The target was a Barstar (barnase inhibitor) domain-containing protein from Intrasporangiaceae, and the binder was an antibody Fv. Residues are numbered sequentially along each chain shown.

Target: MIRTIGPKVDLAGLIADAIEEGREVHVVEATETKQGTLEAFAEALDFPGWFGHNLDALADCLDHLAEHATQPWELIVDHVAALRAADDPAYTGLHLVLADLTLRHPSIHVTLLAR

Starting binder, heavy chain then light chain: VH: EVQLQQSGPELVQPGASVKISCKTSGYLFQYLTLHWVKQSHGKSLEWIGGIEPRNGRTSYKQSFKDKATLTVDKSSSTAYMELNSLTSEDSAVYYCATANYDYWGQGTLVTVSA VL: DILLTQSPAILSVSPGERVSFSCRASQSVDDYLHWFQQRINGSPRLLIEYAKKLKSGIPSRFSGSGSGTDFTLTINSVESEDIADYYCQQDLSEPDTFGSGTKLEIK

Computed backbone of the complex, before any changes:
């Protein structure tokens, strides 16, 4: 399940709560473009250099990392409203990838910050 | 828990500039959003603007866009506000605070005198 | 900008009395209305967030009510330590705005 919060956001508080619950926290900052957002995921989660920079590749990399995770996650994607406003199809595709991830890996929580 | 320590009081002449610091202690400076708030003597609080240290994004109340400049130094976990072209109307106590207002600095008194 | 009008400007009560502070917004702020206490020479202190949620560490004699445009802060039984200025604040719409404040005095 994906939790969406905003436009008013306390990111530091969300991170602190997740850490107190024993979750590994990953913060990704969405940008106004699909490619910039994919790059932000790659940087934040340290994707391998062969990452294909498309939504299918994102899904594959996230699934691979989730299968090897040693603790539950809190995956926070900040500024998704900027992406949605600039490229709604990219936002929709990203949301579907993340929703599918949480269904296949229940230990992964996804929080979107709609700002 | 976040603690915000501001720089000390400033006595300045009209037309000068002043730079107020707000040093955070605790965790997650990069992930805060920090606000600056003005309180003139005997008056209410007025939001000046905010900054996200992680990405440098700023927002300003329209009346402060040409008066205040917000910056951060991530290596020292310190936020700054610079006020330019000071007049007596800028005499006030200035606070930094987290954007949810759970944590406030102690305030910095700025006095602009002729 | 959303104007927050607080009334009255000064409340003067005896210890143990129930007191209510009023805040009216110029347009709906939903429940994005928060209450602060500021003692003399002190920084503001958040008491109530989201109109009704009492912050941890705040005495239970404080409570908040309202939504939309009309909000009330109540102290059930005033104590001498409650002498302060009280402000409402909204953050639904940028810029954040604060009310003009109500000063609580003890007779």

No laboratory binding measurement stands behind anything below; the structures and the outcomes alike were computed.

The first variant carried one substitution, heavy-chain L32H, in CDR-H1. Next to the starting design, it was predicted to bind the target far worse, so the starting design stayed in place. L32 had made only a slight contact with target A12. With H32 the model gave no dependable placement of the binder, so there were no new contacts to read. The loss of so small a contact does not by itself explain so large a drop.

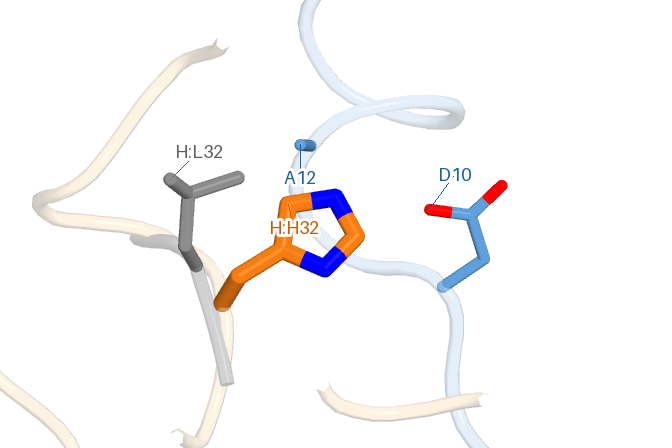
Heavy-chain L32H near target residues D10 and A12, with the old side chain in gray, the new one in orange and the target in blue. The close-ups each come from a single predicted structure, whose polar contacts are dashed; a bond that most other predictions lack is treated as absent in the text.

The next variant, heavy-chain Y27P, also changed CDR-H1. The complex with this substitution was predicted to be tighter than the one with the best design so far, and P27 was carried forward. Y27 had packed against target A16, whereas P27 made no lasting contact with the target. In the new model, neighboring heavy-chain L28 touched A16 as well as A12 and I15, which may have made up for the lost tyrosine contact. The contacts do not show why the result was a gain rather than a tie.

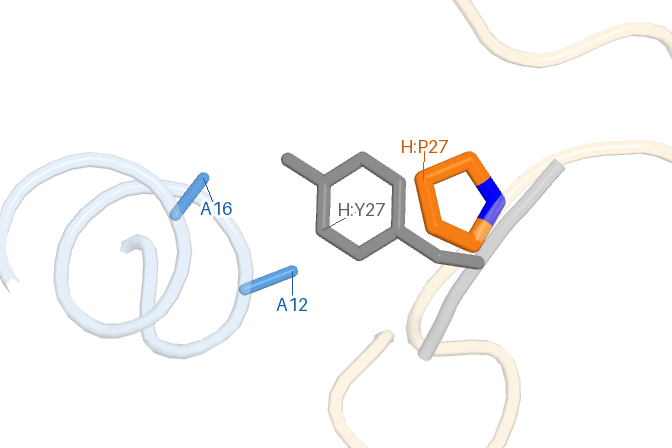
Heavy-chain Y27P beside target residues A12 and A16.

Two heavy-chain substitutions came next: L28F in CDR-H1 and E52N in CDR-H2. In this model, the pair appeared to leave the binder far worse at binding the target, and neither was kept. L28 had packed on target A12, I15 and A16. E52 had formed a salt bridge with R115 and a hydrogen bond to H79, despite sitting near the like-charged D78. The new complex could not be placed reliably. One plausible reason is that asparagine, being neutral, could not replace glutamate's charge pairing with R115, but the variant did not separate the two substitutions.

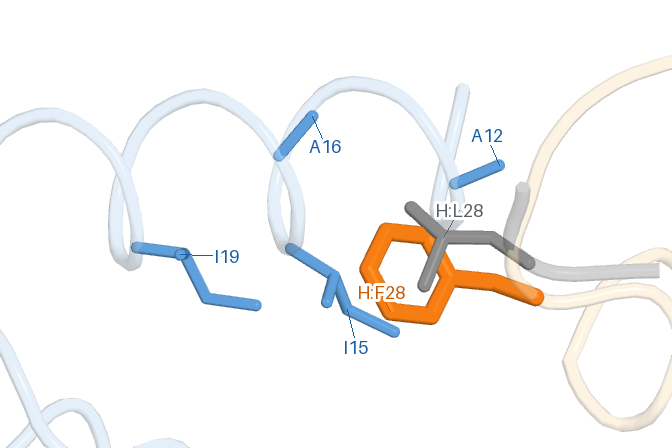
Heavy-chain L28F near target residues A12, I15, A16 and I19.

The same two positions then received different residues, heavy-chain L28Y and E52D. Between this variant and the best design so far, the predicted advantage in binding went to the latter, by a large margin, and the substitutions were dropped. Again the model offered no trustworthy pose to compare with L28's nonpolar packing and E52's contacts with H79 and R115. Aspartate keeps the negative charge but is shorter than glutamate, so it may have reached R115 less well. The tyrosine at position 28 could equally have contributed.

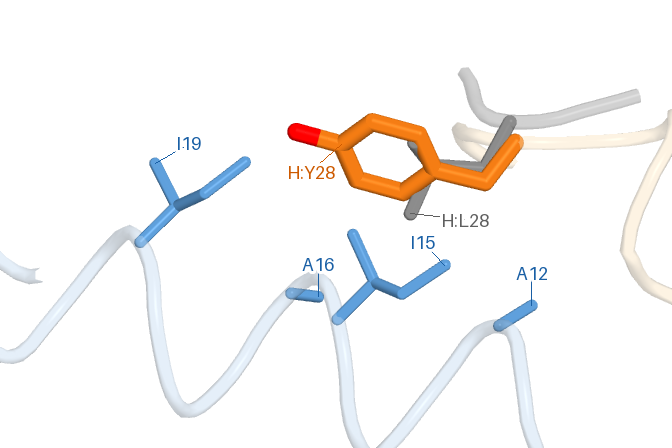
Heavy-chain L28Y near target residues A12, I15, A16 and I19.

Another CDR-H1 pair followed, heavy-chain L28R with T33V. When assessed, the binder was predicted to underperform the best design so far by a wide margin, and that design remained the reference. L28 had lain against target A12, I15 and A16, while T33 had only grazed R115. No new arrangement could be assigned with confidence. Putting a charged arginine where leucine had met a largely nonpolar patch is a likely source of trouble, though T33V was present too.

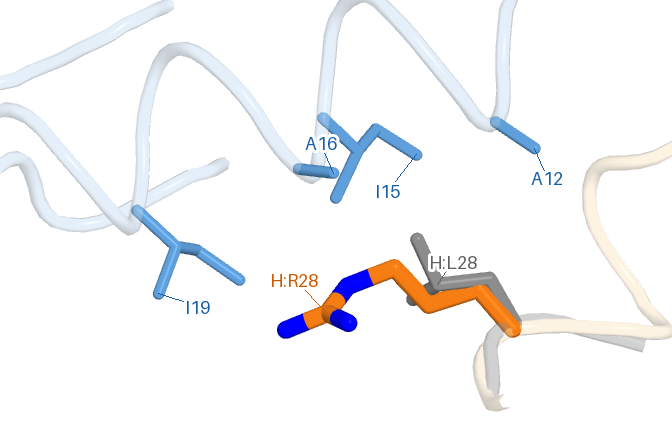
Heavy-chain L28R facing target residues A12, I15, A16 and I19.

Three heavy-chain substitutions were then combined: L28K and Y31W in CDR-H1, and R57G in CDR-H2. Next to the best design so far, this variant was predicted to bind far worse, and nothing was carried forward. Besides L28's packing, the earlier design had Y31 against target L11, A12, I15 and V27, with a hydrogen bond between its backbone and that of A12. R57 had formed a salt bridge with E29 and contacted H79. Glycine has no side chain to supply that charge, which may have hurt, but the model gave no firm pose and the three effects cannot be separated.

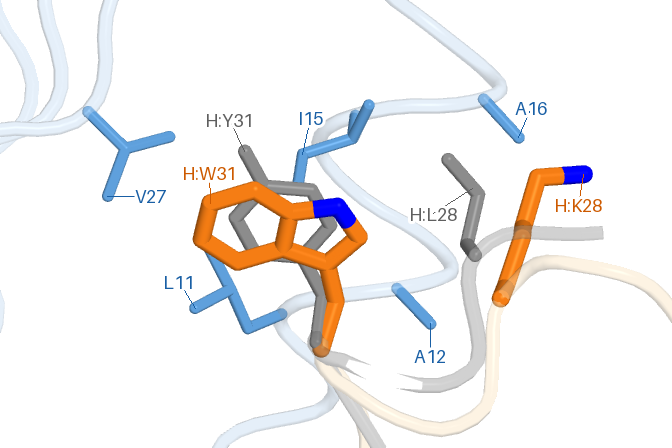
Heavy-chain Y31W and L28K near target residues L11, A12, I15, A16 and V27.

Attention then moved to the light chain, with Y32D in CDR-L1 as the only substitution. The complex was predicted to be no tighter or looser than with the best design so far, which was therefore retained. Light-chain Y32 had made only a marginal contact with target K8, and D32 made no lasting one. Exchanging a large aromatic residue for a small acidic one probably mattered little because so little contact was at stake.

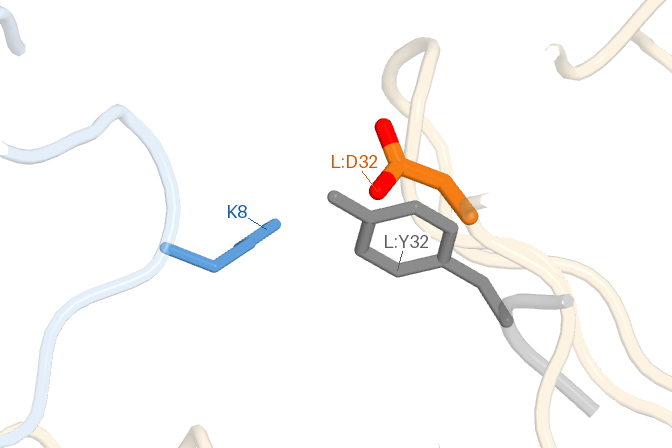
Light-chain Y32D near target residue K8.

The next variant combined heavy-chain L32R in CDR-H1, heavy-chain E52Q in CDR-H2 and light-chain D91N in CDR-L3. In this model, the trio appeared to leave the binder far worse at binding the target, and it was set aside. L32 had packed on target A12, E52 had paired with R115, and light-chain D91 had formed a salt bridge with K8. Glutamine and asparagine are both neutral, so two favorable charge pairings could no longer form. That is a reasonable inference, but no reliable pose was available to test it, and L32R may have added to the damage.

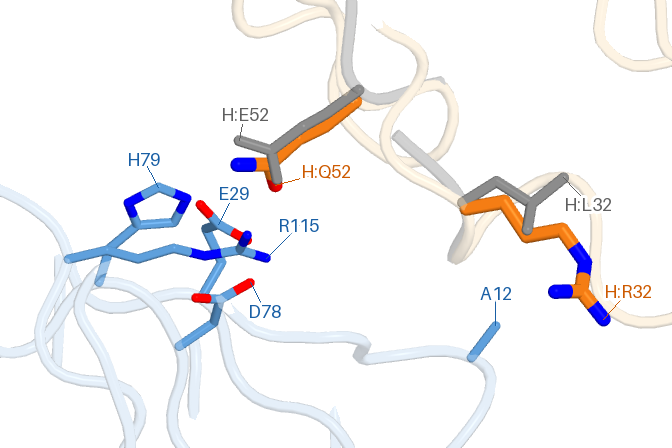
Heavy-chain E52Q and L32R near target residues A12, E29, D78, H79 and R115.

Three loops changed together in the following variant: heavy-chain T33I in CDR-H1, heavy-chain N100V in CDR-H3 and light-chain D91T in CDR-L3. In predicted binding, the best design so far held a plain advantage, so it stayed. Here the new contacts could be read. I33 packed on target R115 and V100 on D10, both more firmly than the residues they replaced. Light-chain T91 still touched K8 but lost D91's salt bridge, and light-chain Y32 gained a hydrogen bond to the backbone of G6. Heavy-chain D102 now sat near the like-charged D10. The lost charge pairing at K8 probably outweighed the added packing.

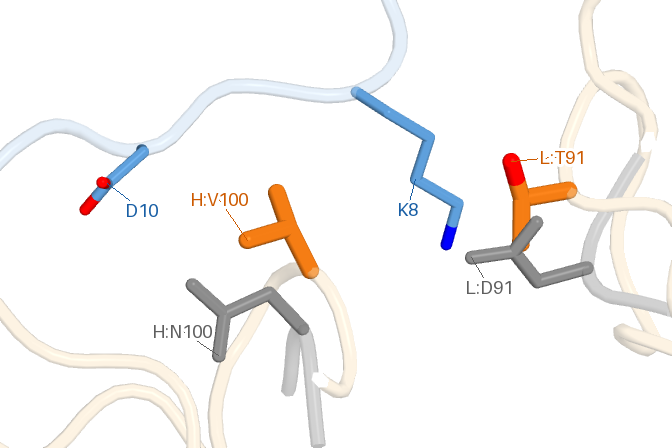
Heavy-chain N100V and light-chain D91T near target residues K8 and D10.

Heavy-chain Y31V in CDR-H1 was next paired with heavy-chain N100S in CDR-H3. Assessed together, they gave a binder predicted to fall far short of the best design so far, and they were not adopted. Y31 had packed across target L11, A12, I15 and V27, while N100 had only brushed D10. Valine is smaller and lacks an aromatic ring, so it may have covered less of that nonpolar surface. The complex had no dependable pose, and N100S was not tested apart.

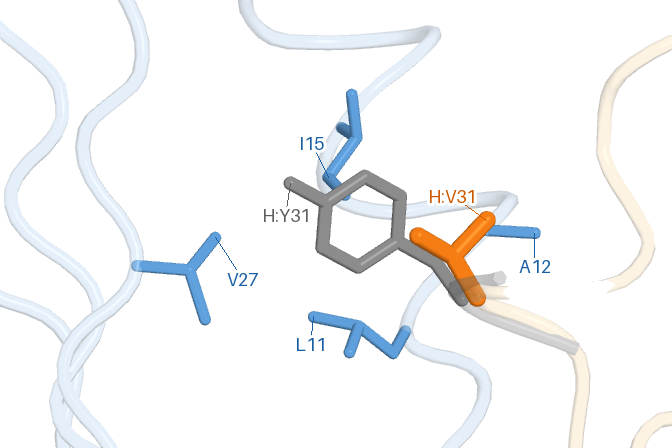
Heavy-chain Y31V near target residues L11, A12, I15 and V27.

Heavy-chain Y31W returned in the next variant, this time with E52G in CDR-H2. Next to the best design so far, it was predicted to bind the target far worse, and the reference did not change. The substitutions replaced Y31, with its broad packing and backbone hydrogen bond to A12, and E52, with its salt bridge to R115. Glycine could not supply E52's charge, which may be part of the reason. Tryptophan is aromatic but bulkier than tyrosine, and with no firm pose its own effect remained unclear.

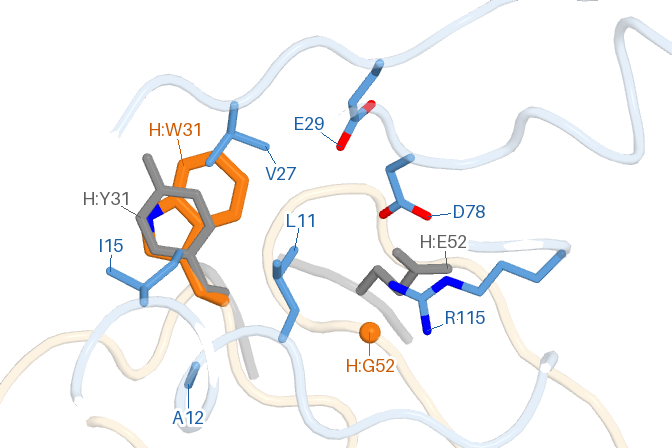
Heavy-chain Y31W and E52G near target residues L11, A12, I15, V27, E29, D78 and R115.

Heavy-chain L28F in CDR-H1 then reappeared, now beside N55Y in CDR-H2. The complex was predicted to be about as tight as with the best design so far, so the substitutions were not carried forward. F28 packed on target I15, A16 and I19, giving up A12. Y55 contacted E29, D78 and H79 and made a hydrogen bond to D78, where N55 had met only E29. Light-chain Y32 also gained packing on P7, but heavy-chain R54 lost its salt bridges with E29 and D78. The gains and losses may roughly have cancelled.

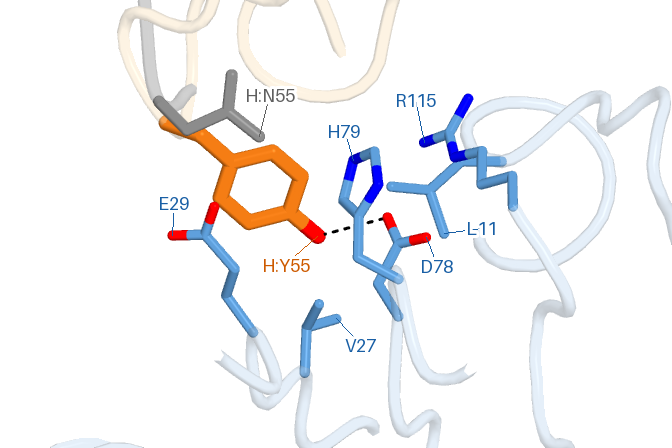
Heavy-chain N55Y near target residues L11, V27, E29, D78, H79 and R115.

The next two substitutions were heavy-chain D102P in CDR-H3 and light-chain D31S in CDR-L1. In this model, they appeared to leave the binder better at binding the target, and both were carried forward. Neither position made a lasting contact with the target before or after. The one recorded change was that heavy-chain A99 now packed on target D10. Removing a negative charge from the loop near acidic D10 may have helped, but the contacts do not settle the matter or divide the credit.

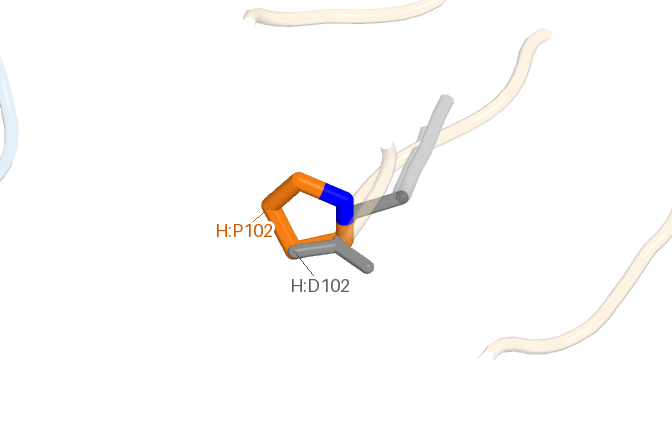
Heavy-chain D102P, with no target residue close enough to be drawn.

Heavy-chain L32H was then tried again, this time with A99Q in CDR-H3. Between this variant and the best design so far, the predicted advantage in binding went to the variant, and both substitutions were kept. H32 packed on target A12, as L32 had. Q99 made light contacts with K8, V9 and D10 in place of A99's packing on D10. The side chain of heavy-chain N100 gained a hydrogen bond to the backbone of K8, while T33 lost one to R115. The new polar contact near K8 may have helped. Since L32H alone had fared far worse in the starting design, its effect seemed to depend on its surroundings.

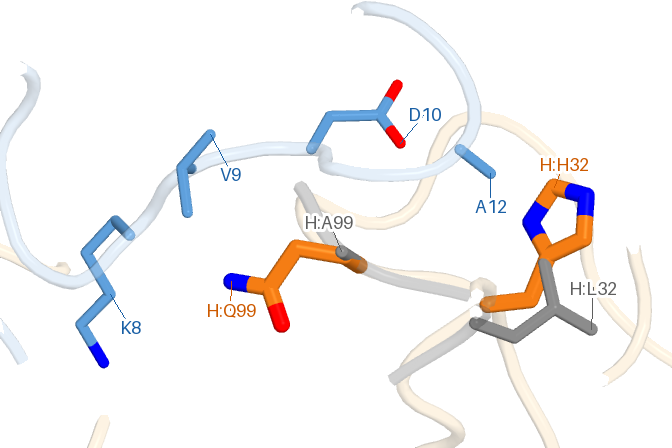
Heavy-chain A99Q and L32H near target residues K8, V9, D10 and A12.

A single CDR-H2 substitution followed, heavy-chain R54Q. When assessed, the binder was predicted to perform like the best design so far, and R54 was retained. R54 had formed salt bridges with target E29 and D78 while lying near the like-charged R115. Q54 kept only a hydrogen bond to E29, and heavy-chain R57 lost its own salt bridge with E29. Removing the positive charge near R115 may have offset the lost attractions.

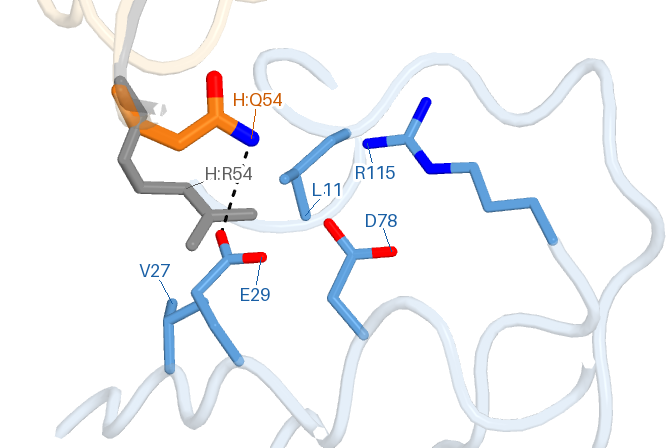
Heavy-chain R54Q near target residues L11, V27, E29, D78 and R115.

The next variant changed heavy-chain H32Y in CDR-H1 and Q99A in CDR-H3, the latter restoring the earlier alanine. Next to the best design so far, it was predicted to bind the target far worse, and H32 and Q99 stayed. Y32 still packed on target A12, and A99 again packed on D10. What disappeared was the hydrogen bond from the side chain of N100 to the backbone of K8. That loss may have contributed, but it seems small beside the size of the drop, and the two substitutions were not separated.

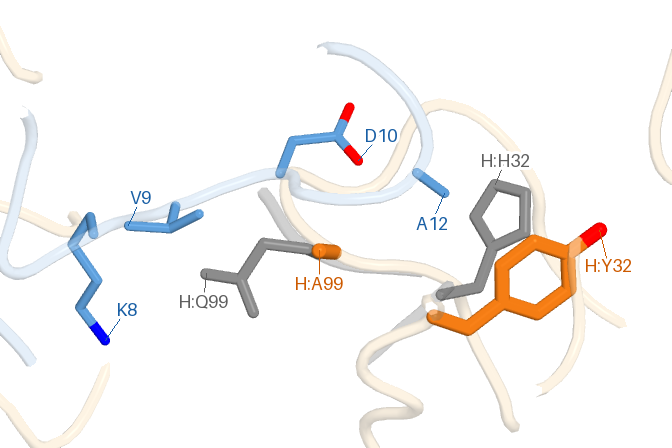
Heavy-chain Q99A and H32Y near target residues K8, V9, D10 and A12.

Three substitutions then came together: heavy-chain P53A in CDR-H2, with light-chain D30G and Y32D in CDR-L1. The resulting complex was predicted to be tighter than with the best design so far, and all three were carried forward. None of these positions made a lasting contact with the target before or after. Elsewhere, heavy-chain Q99 now packed on K8, and R54 no longer lay close to the like-charged R115. Relief of that repulsion is one possible reason. Light-chain Y32D had made no clear difference alone in an earlier design, and nothing here shows which substitution mattered.

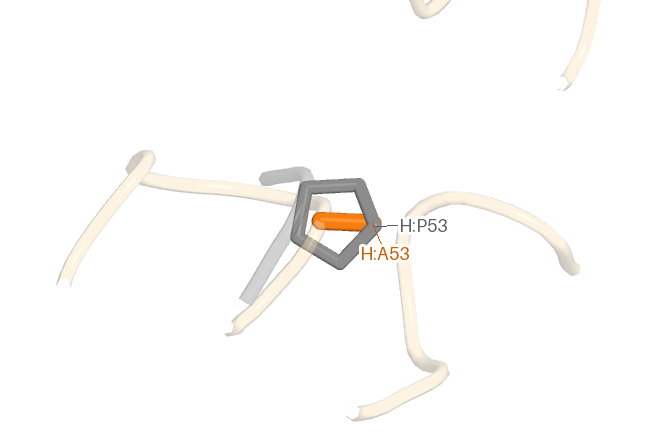
Heavy-chain P53A, with no target residue close enough to be drawn.

This variant was the best design overall, and was predicted to bind far better than the starting design. It carried heavy-chain Y27P, L32H, P53A, A99Q and D102P, with light-chain D30G, D31S and Y32D.

Best design, heavy chain then light chain: VH: EVQLQQSGPELVQPGASVKISCKTSGPLFQYHTLHWVKQSHGKSLEWIGGIEARNGRTSYKQSFKDKATLTVDKSSSTAYMELNSLTSEDSAVYYCATQNYPYWGQGTLVTVSA VL: DILLTQSPAILSVSPGERVSFSCRASQSVGSDLHWFQQRINGSPRLLIEYAKKLKSGIPSRFSGSGSGTDFTLTINSVESEDIADYYCQQDLSEPDTFGSGTKLEIK

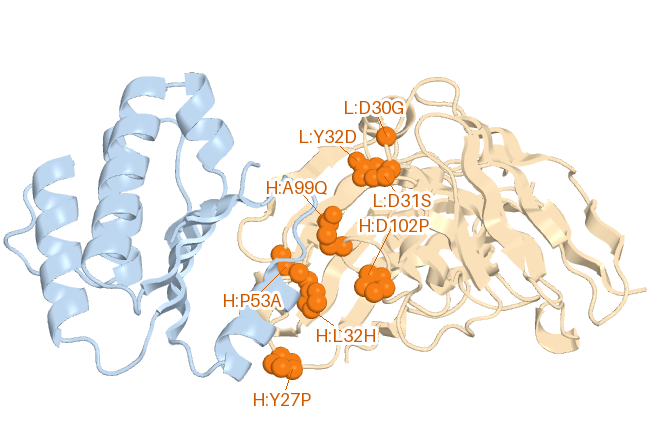
The whole complex of the best design, with the target in pale blue, the binder in pale orange and the side chains that differ from the start as orange spheres.

Taken together, the predictions favored a binder that met this target with a nonpolar patch flanked by matched charges. In CDR-H1, heavy-chain L28 and Y31 covered target L11, A12, I15, A16 and V27. Position 28 called for a nonpolar side chain: phenylalanine was tolerated alongside N55Y, whereas tyrosine, lysine and arginine appeared only in variants that did far worse. Y31 was best left as tyrosine, though its replacements were never tested alone. Histidine at position 32 was favorable only in the later setting with Q99, so it should not be transplanted without its context.

In CDR-H2, E52 answered R115, and every variant that replaced it did far worse, always with another substitution present. Keeping its charge and length is the cautious choice. R57 paired with E29 and deserves similar care, on thinner evidence. R54 and N55 also met E29, but each had a replacement that roughly held its ground, N55Y only in company with L28F.

Around K8, the predictions favored acidic light-chain residues: D91 lost ground when neutralized, again in combinations, and D96, never varied, formed a salt bridge there in the best design. Heavy-chain Q99 and N100 added polar contacts nearby. The main things to avoid were charged residues against the nonpolar patch and the loss of acidic partners for R115 and K8. Finally, several predicted gains involved residues that never touched the target, so a lack of contact did not make a position irrelevant.